Our target was a hemerythrin-like metal-binding domain protein from Propionivibrio, possibly just one domain of it. The site was a helical surface, with a hydrophobic middle bordered by mostly acidic residues.

Here is the target: MRGIKLALDTGCAYTLSTLLTGNKLIDAEHAELFRALEKLLEIAKSQSADSEAFSEIFSRIGLDLARHIDHEESLFLASDMPAADIDDHIRAHVRIMEEFSSLNLDLMQGKSIDNATVTLMARQWILNHVVKYDLKLRPFVADKPEP

And here is the starting design, a 63-residue minibinder with two helices: SREEARERAIRRLERRLRILRRMLERLERARGRNSSRRERAIRYLKAVIDFFEKRLDALRRRQ

Here is the predicted structure of the unmutated complex.
Amino acid sequence: MRGIKLALDTGCAYTLSTLLTGNKLIDAEHAELFRALEKLLEIAKSQSADSEAFSEIFSRIGLDLARHIDHEESLFLASDMPAADIDDHIRAHVRIMEEFSSLNLDLMQGKSIDNATVTLMARQWILNHVVKYDLKLRPFVADKPEP
Amino acid sequence: SREEARERAIRRLERRLRILRRMLERLERARGRNSSRRERAIRYLKAVIDFFEKRLDALRRRQ
């Protein structure tokens, strides 16, 4: 319990204060992804954990991530963001989906890795992407309507 | 160069899509065992393939 609370507190503080792009849709989707990952971490650490429930939720997060990426790209492709930065960001989206999908597919095929470890890996990948790439979207997407 | 980075990304995606499509074909042939779990995997894999196909098209069109 203590480890879960500390992780949640750290994650919440990071999400609320330092990760906002100023776009209502994008910021809400980031919050939902992290909330879903925090819920999944609680499930992963439960001694009565249902492995089907974990797998279903992890896959849903992957689908939500893909949809979220579509929304981000729609926004910055319609902006005056420089082409070089657009290209870099799209390639970063490919990389995060490769990591997430490869891990999820390995789990679906019975590869042995701890569910809490998987969840923390996914959280870290998404957090790193938001910090490195999505905060740079602020000048181009803040206060823009959703596509 | 930027052109070389884009070309490498295109080739990597083409290779990954070939692997994913073969995996999907295998899953669709194995119907009958644990069908709800397999159906979820099929739906997920189709969405992932669609995601990568869209980005492959985008990278090819940016000349």

Every structure and every effect on binding described here was computed by a predictive model, and none was measured. Each round made one mutation in the binder, starting from the parent, meaning the best design so far.

## Round 1: position 52

Let's begin on the second helix, with F to W at position 52. The phenylalanine lay against the target's V94, M97 and E98. Predicted affinity decreased sharply, and the parent stayed. Tryptophan touched those same residues, but other contacts went, including binder L13 with target V94. The bigger ring probably disturbed the surrounding fit.

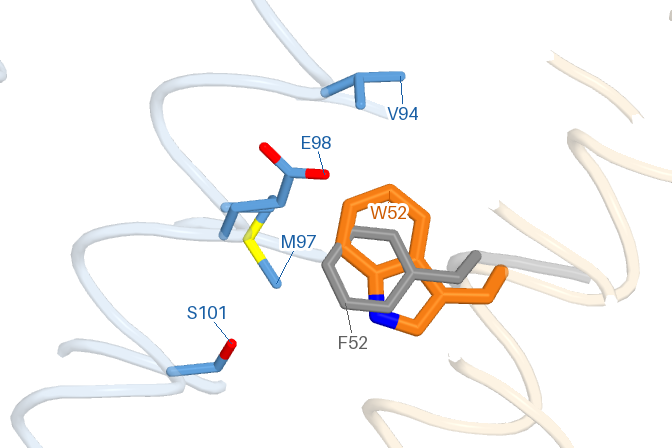
F to W at position 52, with the old side chain gray, the new one orange, and target V94, M97, E98 and S101 blue. The close-ups each come from a single predicted structure, whose polar contacts are dashed; a bond that most other predictions lack is treated as absent in the text.

## Round 2: position 19

Next came I to K at position 19, on the first helix, where isoleucine had no consistent contact with the target. Predicted binding was stronger, and this became the parent. Lysine found no regular partner either, so the contacts don't explain the gain, though extra positive charge may have suited the acidic surface.

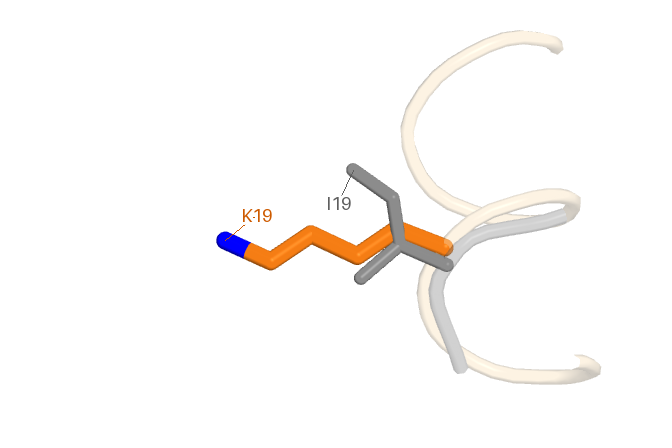
I to K at position 19, with no target residue near enough to draw.

## Round 3: position 9

Now take A to T at position 9, where a first-helix alanine rested against target R91. The mutant was predicted to bind more tightly, so T9 joined K19 in the parent. Threonine still met R91, while binder R12 gained packing against target E98 and binder F52 lost target V94. A small adjustment in fit may have been responsible.

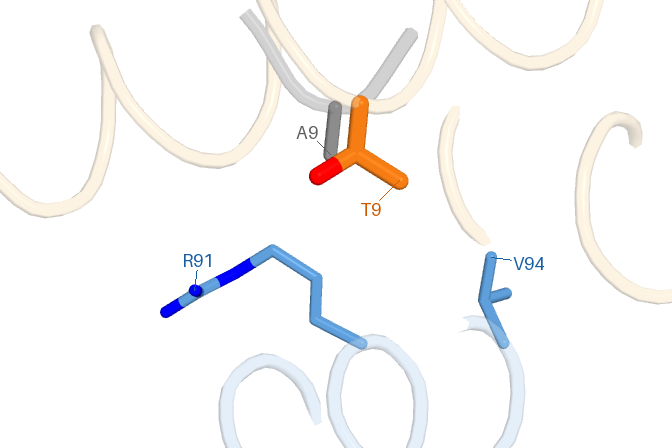
A to T at position 9, beside target R91 and V94.

## Round 4: position 48

On the second helix, V to M at position 48 replaced a valine touching target S101. Predicted affinity was essentially unchanged, so valine stayed. Methionine reached target M97 as well, but binder R62 lost its salt bridge to target D87, perhaps cancelling any benefit.

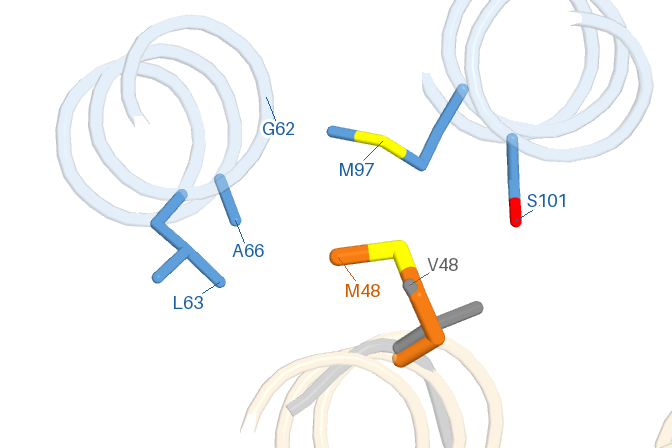
V to M at position 48, with target residues including M97 and S101.

## Round 5: position 44

What about Y to S at position 44? This second-helix tyrosine spanned the target's S59, L63, S101, N104, L105 and M108. Predicted binding was weaker, and the mutation was dropped. Serine kept only S59, hydrogen bonding to its backbone, and the binder shifted on the target. New hydrogen bonds apparently couldn't replace the ring's broad packing.

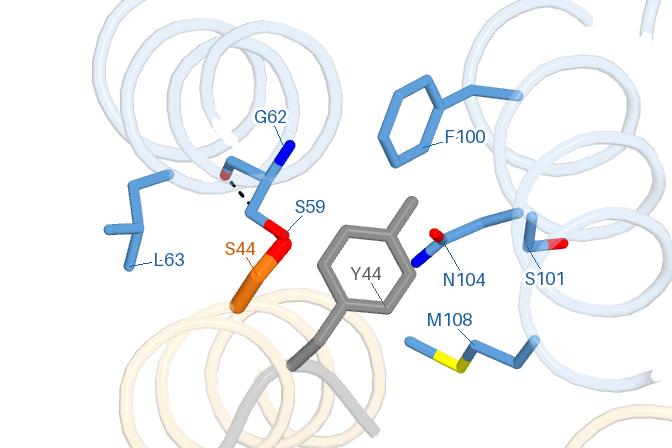
Y to S at position 44, with target residues including S59, L63, S101, N104 and M108.

## Round 6: position 13

Back on the first helix, L to I at position 13 reshaped a side chain that leaned on target V94. Predicted affinity held steady, and the parent kept leucine. Isoleucine also met V94, and binder F52 regained contact there. Either hydrophobic shape seemed adequate.

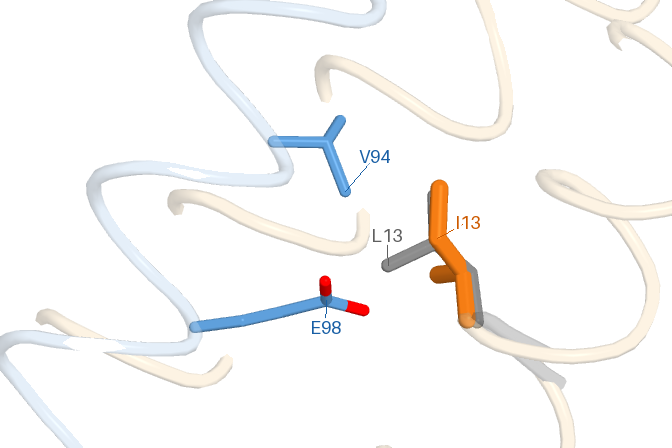
L to I at position 13, near target V94 and E98.

## Round 7: position 37

With R to Q at position 37, we come to a second-helix arginine that only grazed the target's E52 and M108. Predicted binding was about the same, so arginine remained. Glutamine lay against E52 and hydrogen bonded to it, suggesting that a neutral polar group could serve here too.

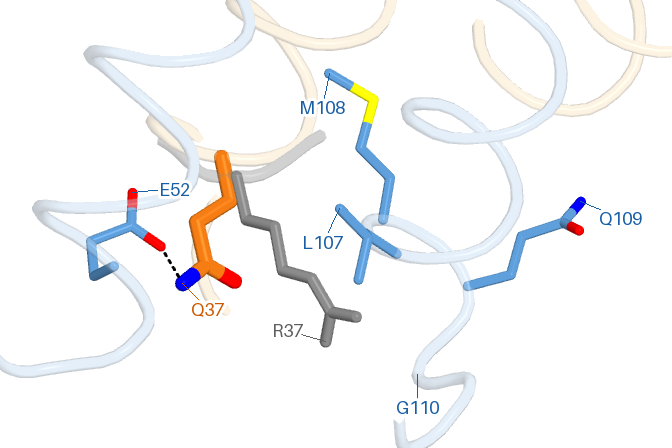
R to Q at position 37, with target residues including E52 and M108.

## Round 8: position 20

Then came L to M at position 20, where a first-helix leucine brushed target L105. There was no appreciable change in predicted affinity, or any change of parent. Methionine made no lasting contact, and binder M23 lost L105 too, so this edge probably contributed little.

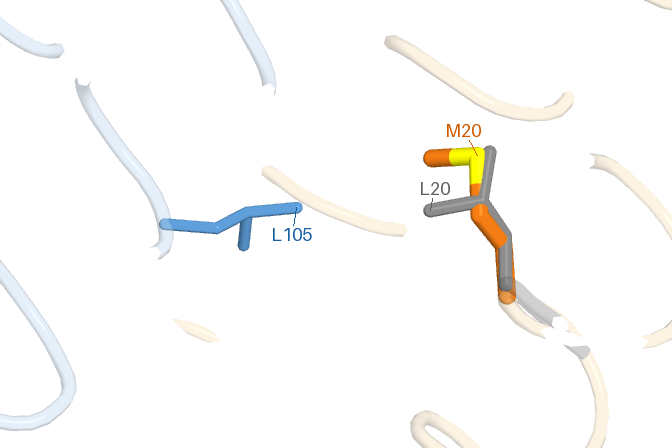
L to M at position 20, near target L105.

## Round 9: position 52

Consider F to I at position 52, whose ring now sat against the target's M97 and E98. This design was predicted to bind more weakly and was set aside. Isoleucine had no stable contact, and binder D50 came near target D70, pairing like charges. Hydrophobicity alone seemed insufficient without phenylalanine's reach and shape.

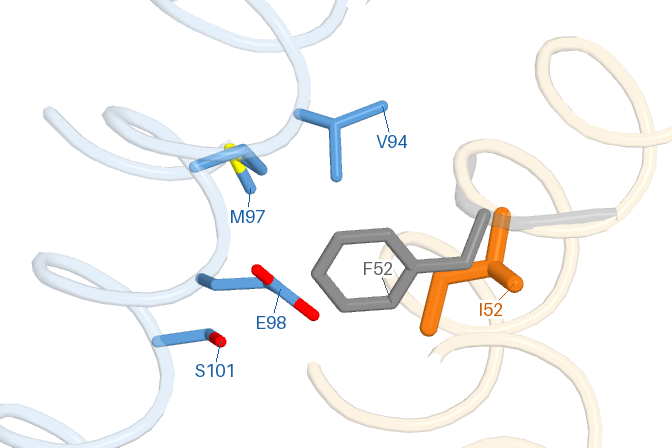
F to I at position 52, with target V94, M97, E98 and S101.

## Round 10: position 23

On the first helix, M to N at position 23 put a polar group where methionine had touched target L105. Predicted binding hardly moved, and the parent stood. Asparagine gave up that contact, again suggesting it was dispensable.

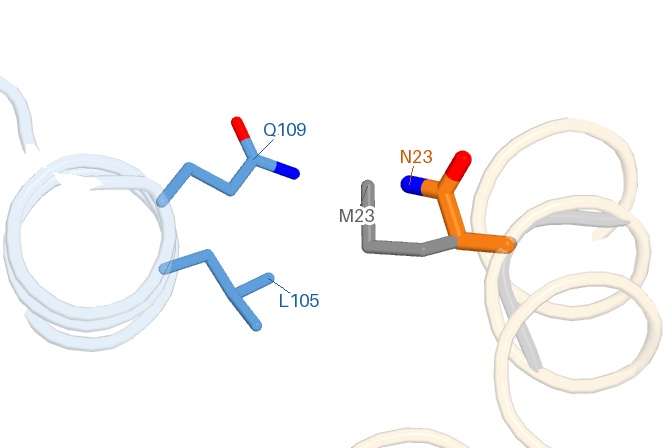
M to N at position 23, near target L105 and Q109.

## Round 11: position 47

Next was A to K at position 47, a second-helix alanine just within reach of target L63. The two designs had similar predicted affinity, so alanine stayed. Lysine made fuller contact with L63, presumably through its hydrocarbon stem, but its charge found no partner.

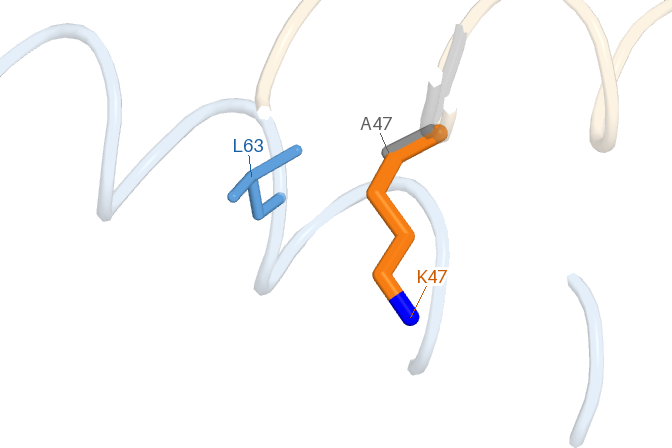
A to K at position 47, beside target L63.

## Round 12: position 52

Now try F to V at position 52, again replacing the ring against the target's M97 and E98. Predicted binding was far weaker, and phenylalanine was retained. Valine made no dependable contact, and binder D50 again approached target D70. With tryptophan, isoleucine and valine all disfavored, this spot likely needed a closely matched size and shape.

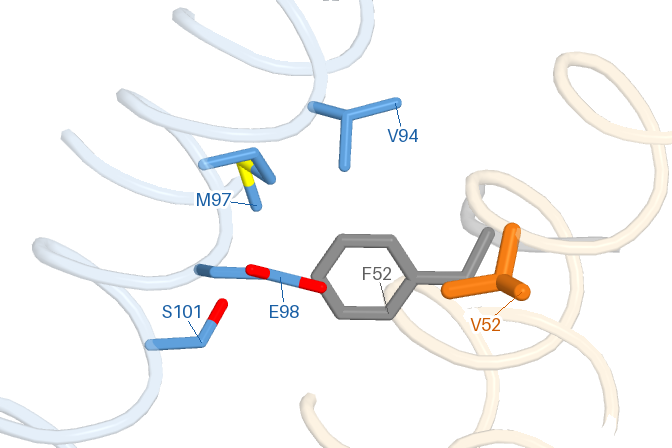
F to V at position 52, with target V94, M97, E98 and S101.

## Round 13: position 51

Next door, F to L at position 51 changed a ring nestled among the target's A66, I69, H93 and M97. Predicted affinity decreased steeply, leaving the parent in place. Leucine kept A66 and I69 and touched target D70, but lost H93 and M97. The ring probably bridged the two sides of this patch in a way leucine couldn't.

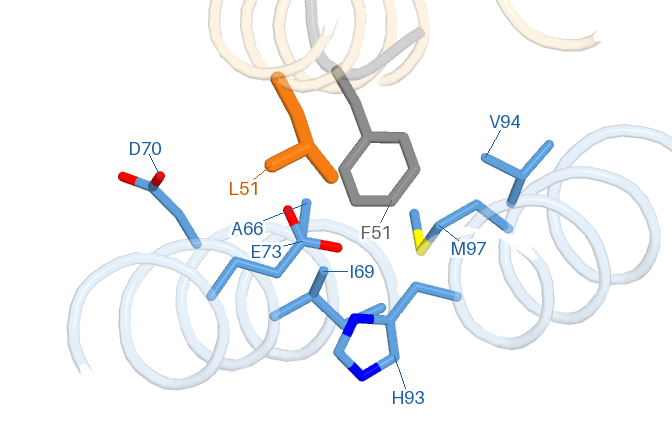
F to L at position 51, with target residues including A66, I69, D70, H93 and M97.

## Round 14: position 6

R to D at position 6 reversed the charge of a first-helix residue that skimmed the target's D87 and R91. The mutant was predicted to bind more weakly and wasn't kept. Aspartate did form a salt bridge with R91, but binder T9 lost its contact there, and binder R2 lost its bridge to target D88. The new pair may have cost more than it gave in this acidic neighborhood.

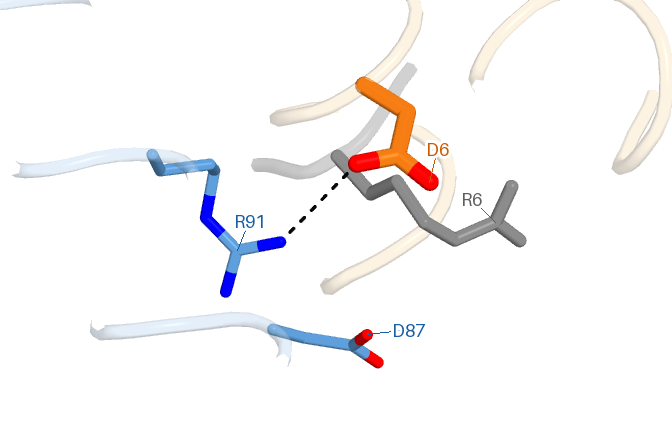
R to D at position 6, near target D87 and R91.

## Round 15: position 5

One residue earlier, A to L at position 5 enlarged a side chain resting on target R91. Predicted binding stayed level, and alanine was kept. Leucine simply touched the same residue, so its extra bulk apparently added little.

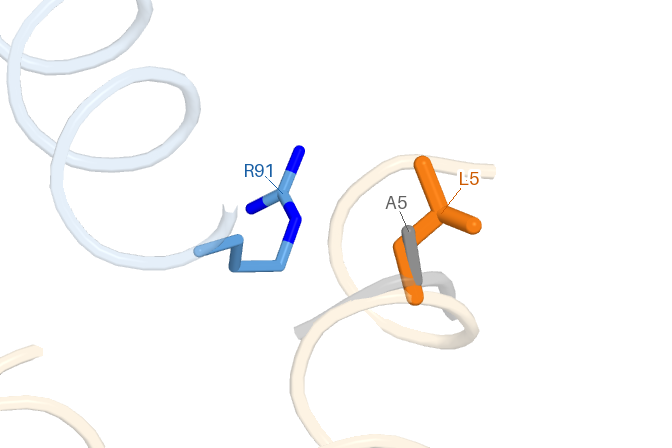
A to L at position 5, beside target R91.

## Round 16: position 16

Take R to N at position 16. This first-helix arginine lay along target E98, formed a salt bridge with it, and hydrogen bonded to target S102. Predicted affinity was much the same, so the parent stood. Asparagine only grazed E98, but binder R40 and Y44 picked up contacts elsewhere, which may have compensated.

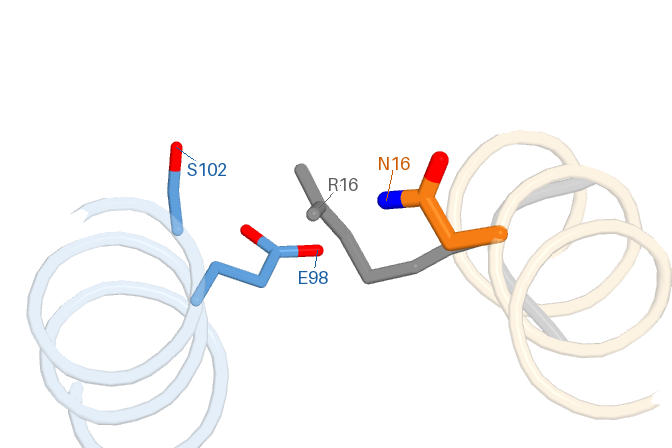
R to N at position 16, near target E98 and S102.

## What this target wants

The best design carried two mutations, A to T at position 9 and I to K at position 19, and was predicted to bind more tightly than the start, with a confidently modelled interface.

Here is its sequence: SREEARERTIRRLERRLRKLRRMLERLERARGRNSSRRERAIRYLKAVIDFFEKRLDALRRRQ

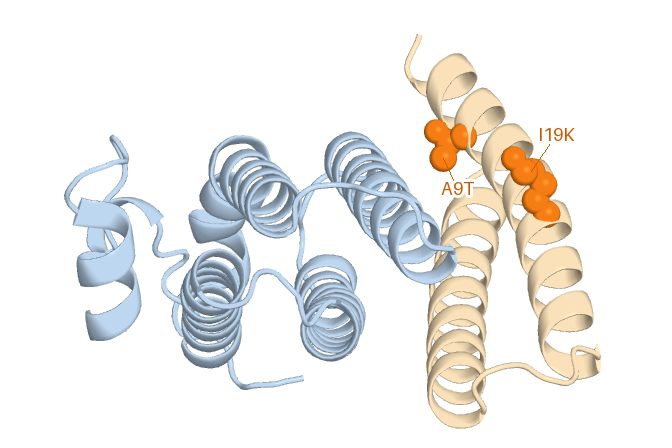
The whole final complex, with the target pale blue, the binder pale orange, and the side chains that differ from the start as orange spheres.

So what did the predictions favor? Above all, they favored aromatic residues on the binder's second helix: Y44 spread across the target's L63, L105 and M108, F51 reaching from target A66 to M97, and F52 against target M97 and E98. They argued against shrinking any of these, and against enlarging position 52 to tryptophan.

Around that core, binder arginines and a lysine paired with target acids, and an aspartate at position 6 was disfavored, although the charge at 16 or 37 could be removed with little effect. Threonine at 9 and lysine at 19 were preferred, without new contacts of their own. Binder positions 5, 13, 20, 23, 47 and 48 each tolerated the one alternative tried. For this target, the predictions favored keeping the well-fitted rings and surrounding them with a mostly positive rim.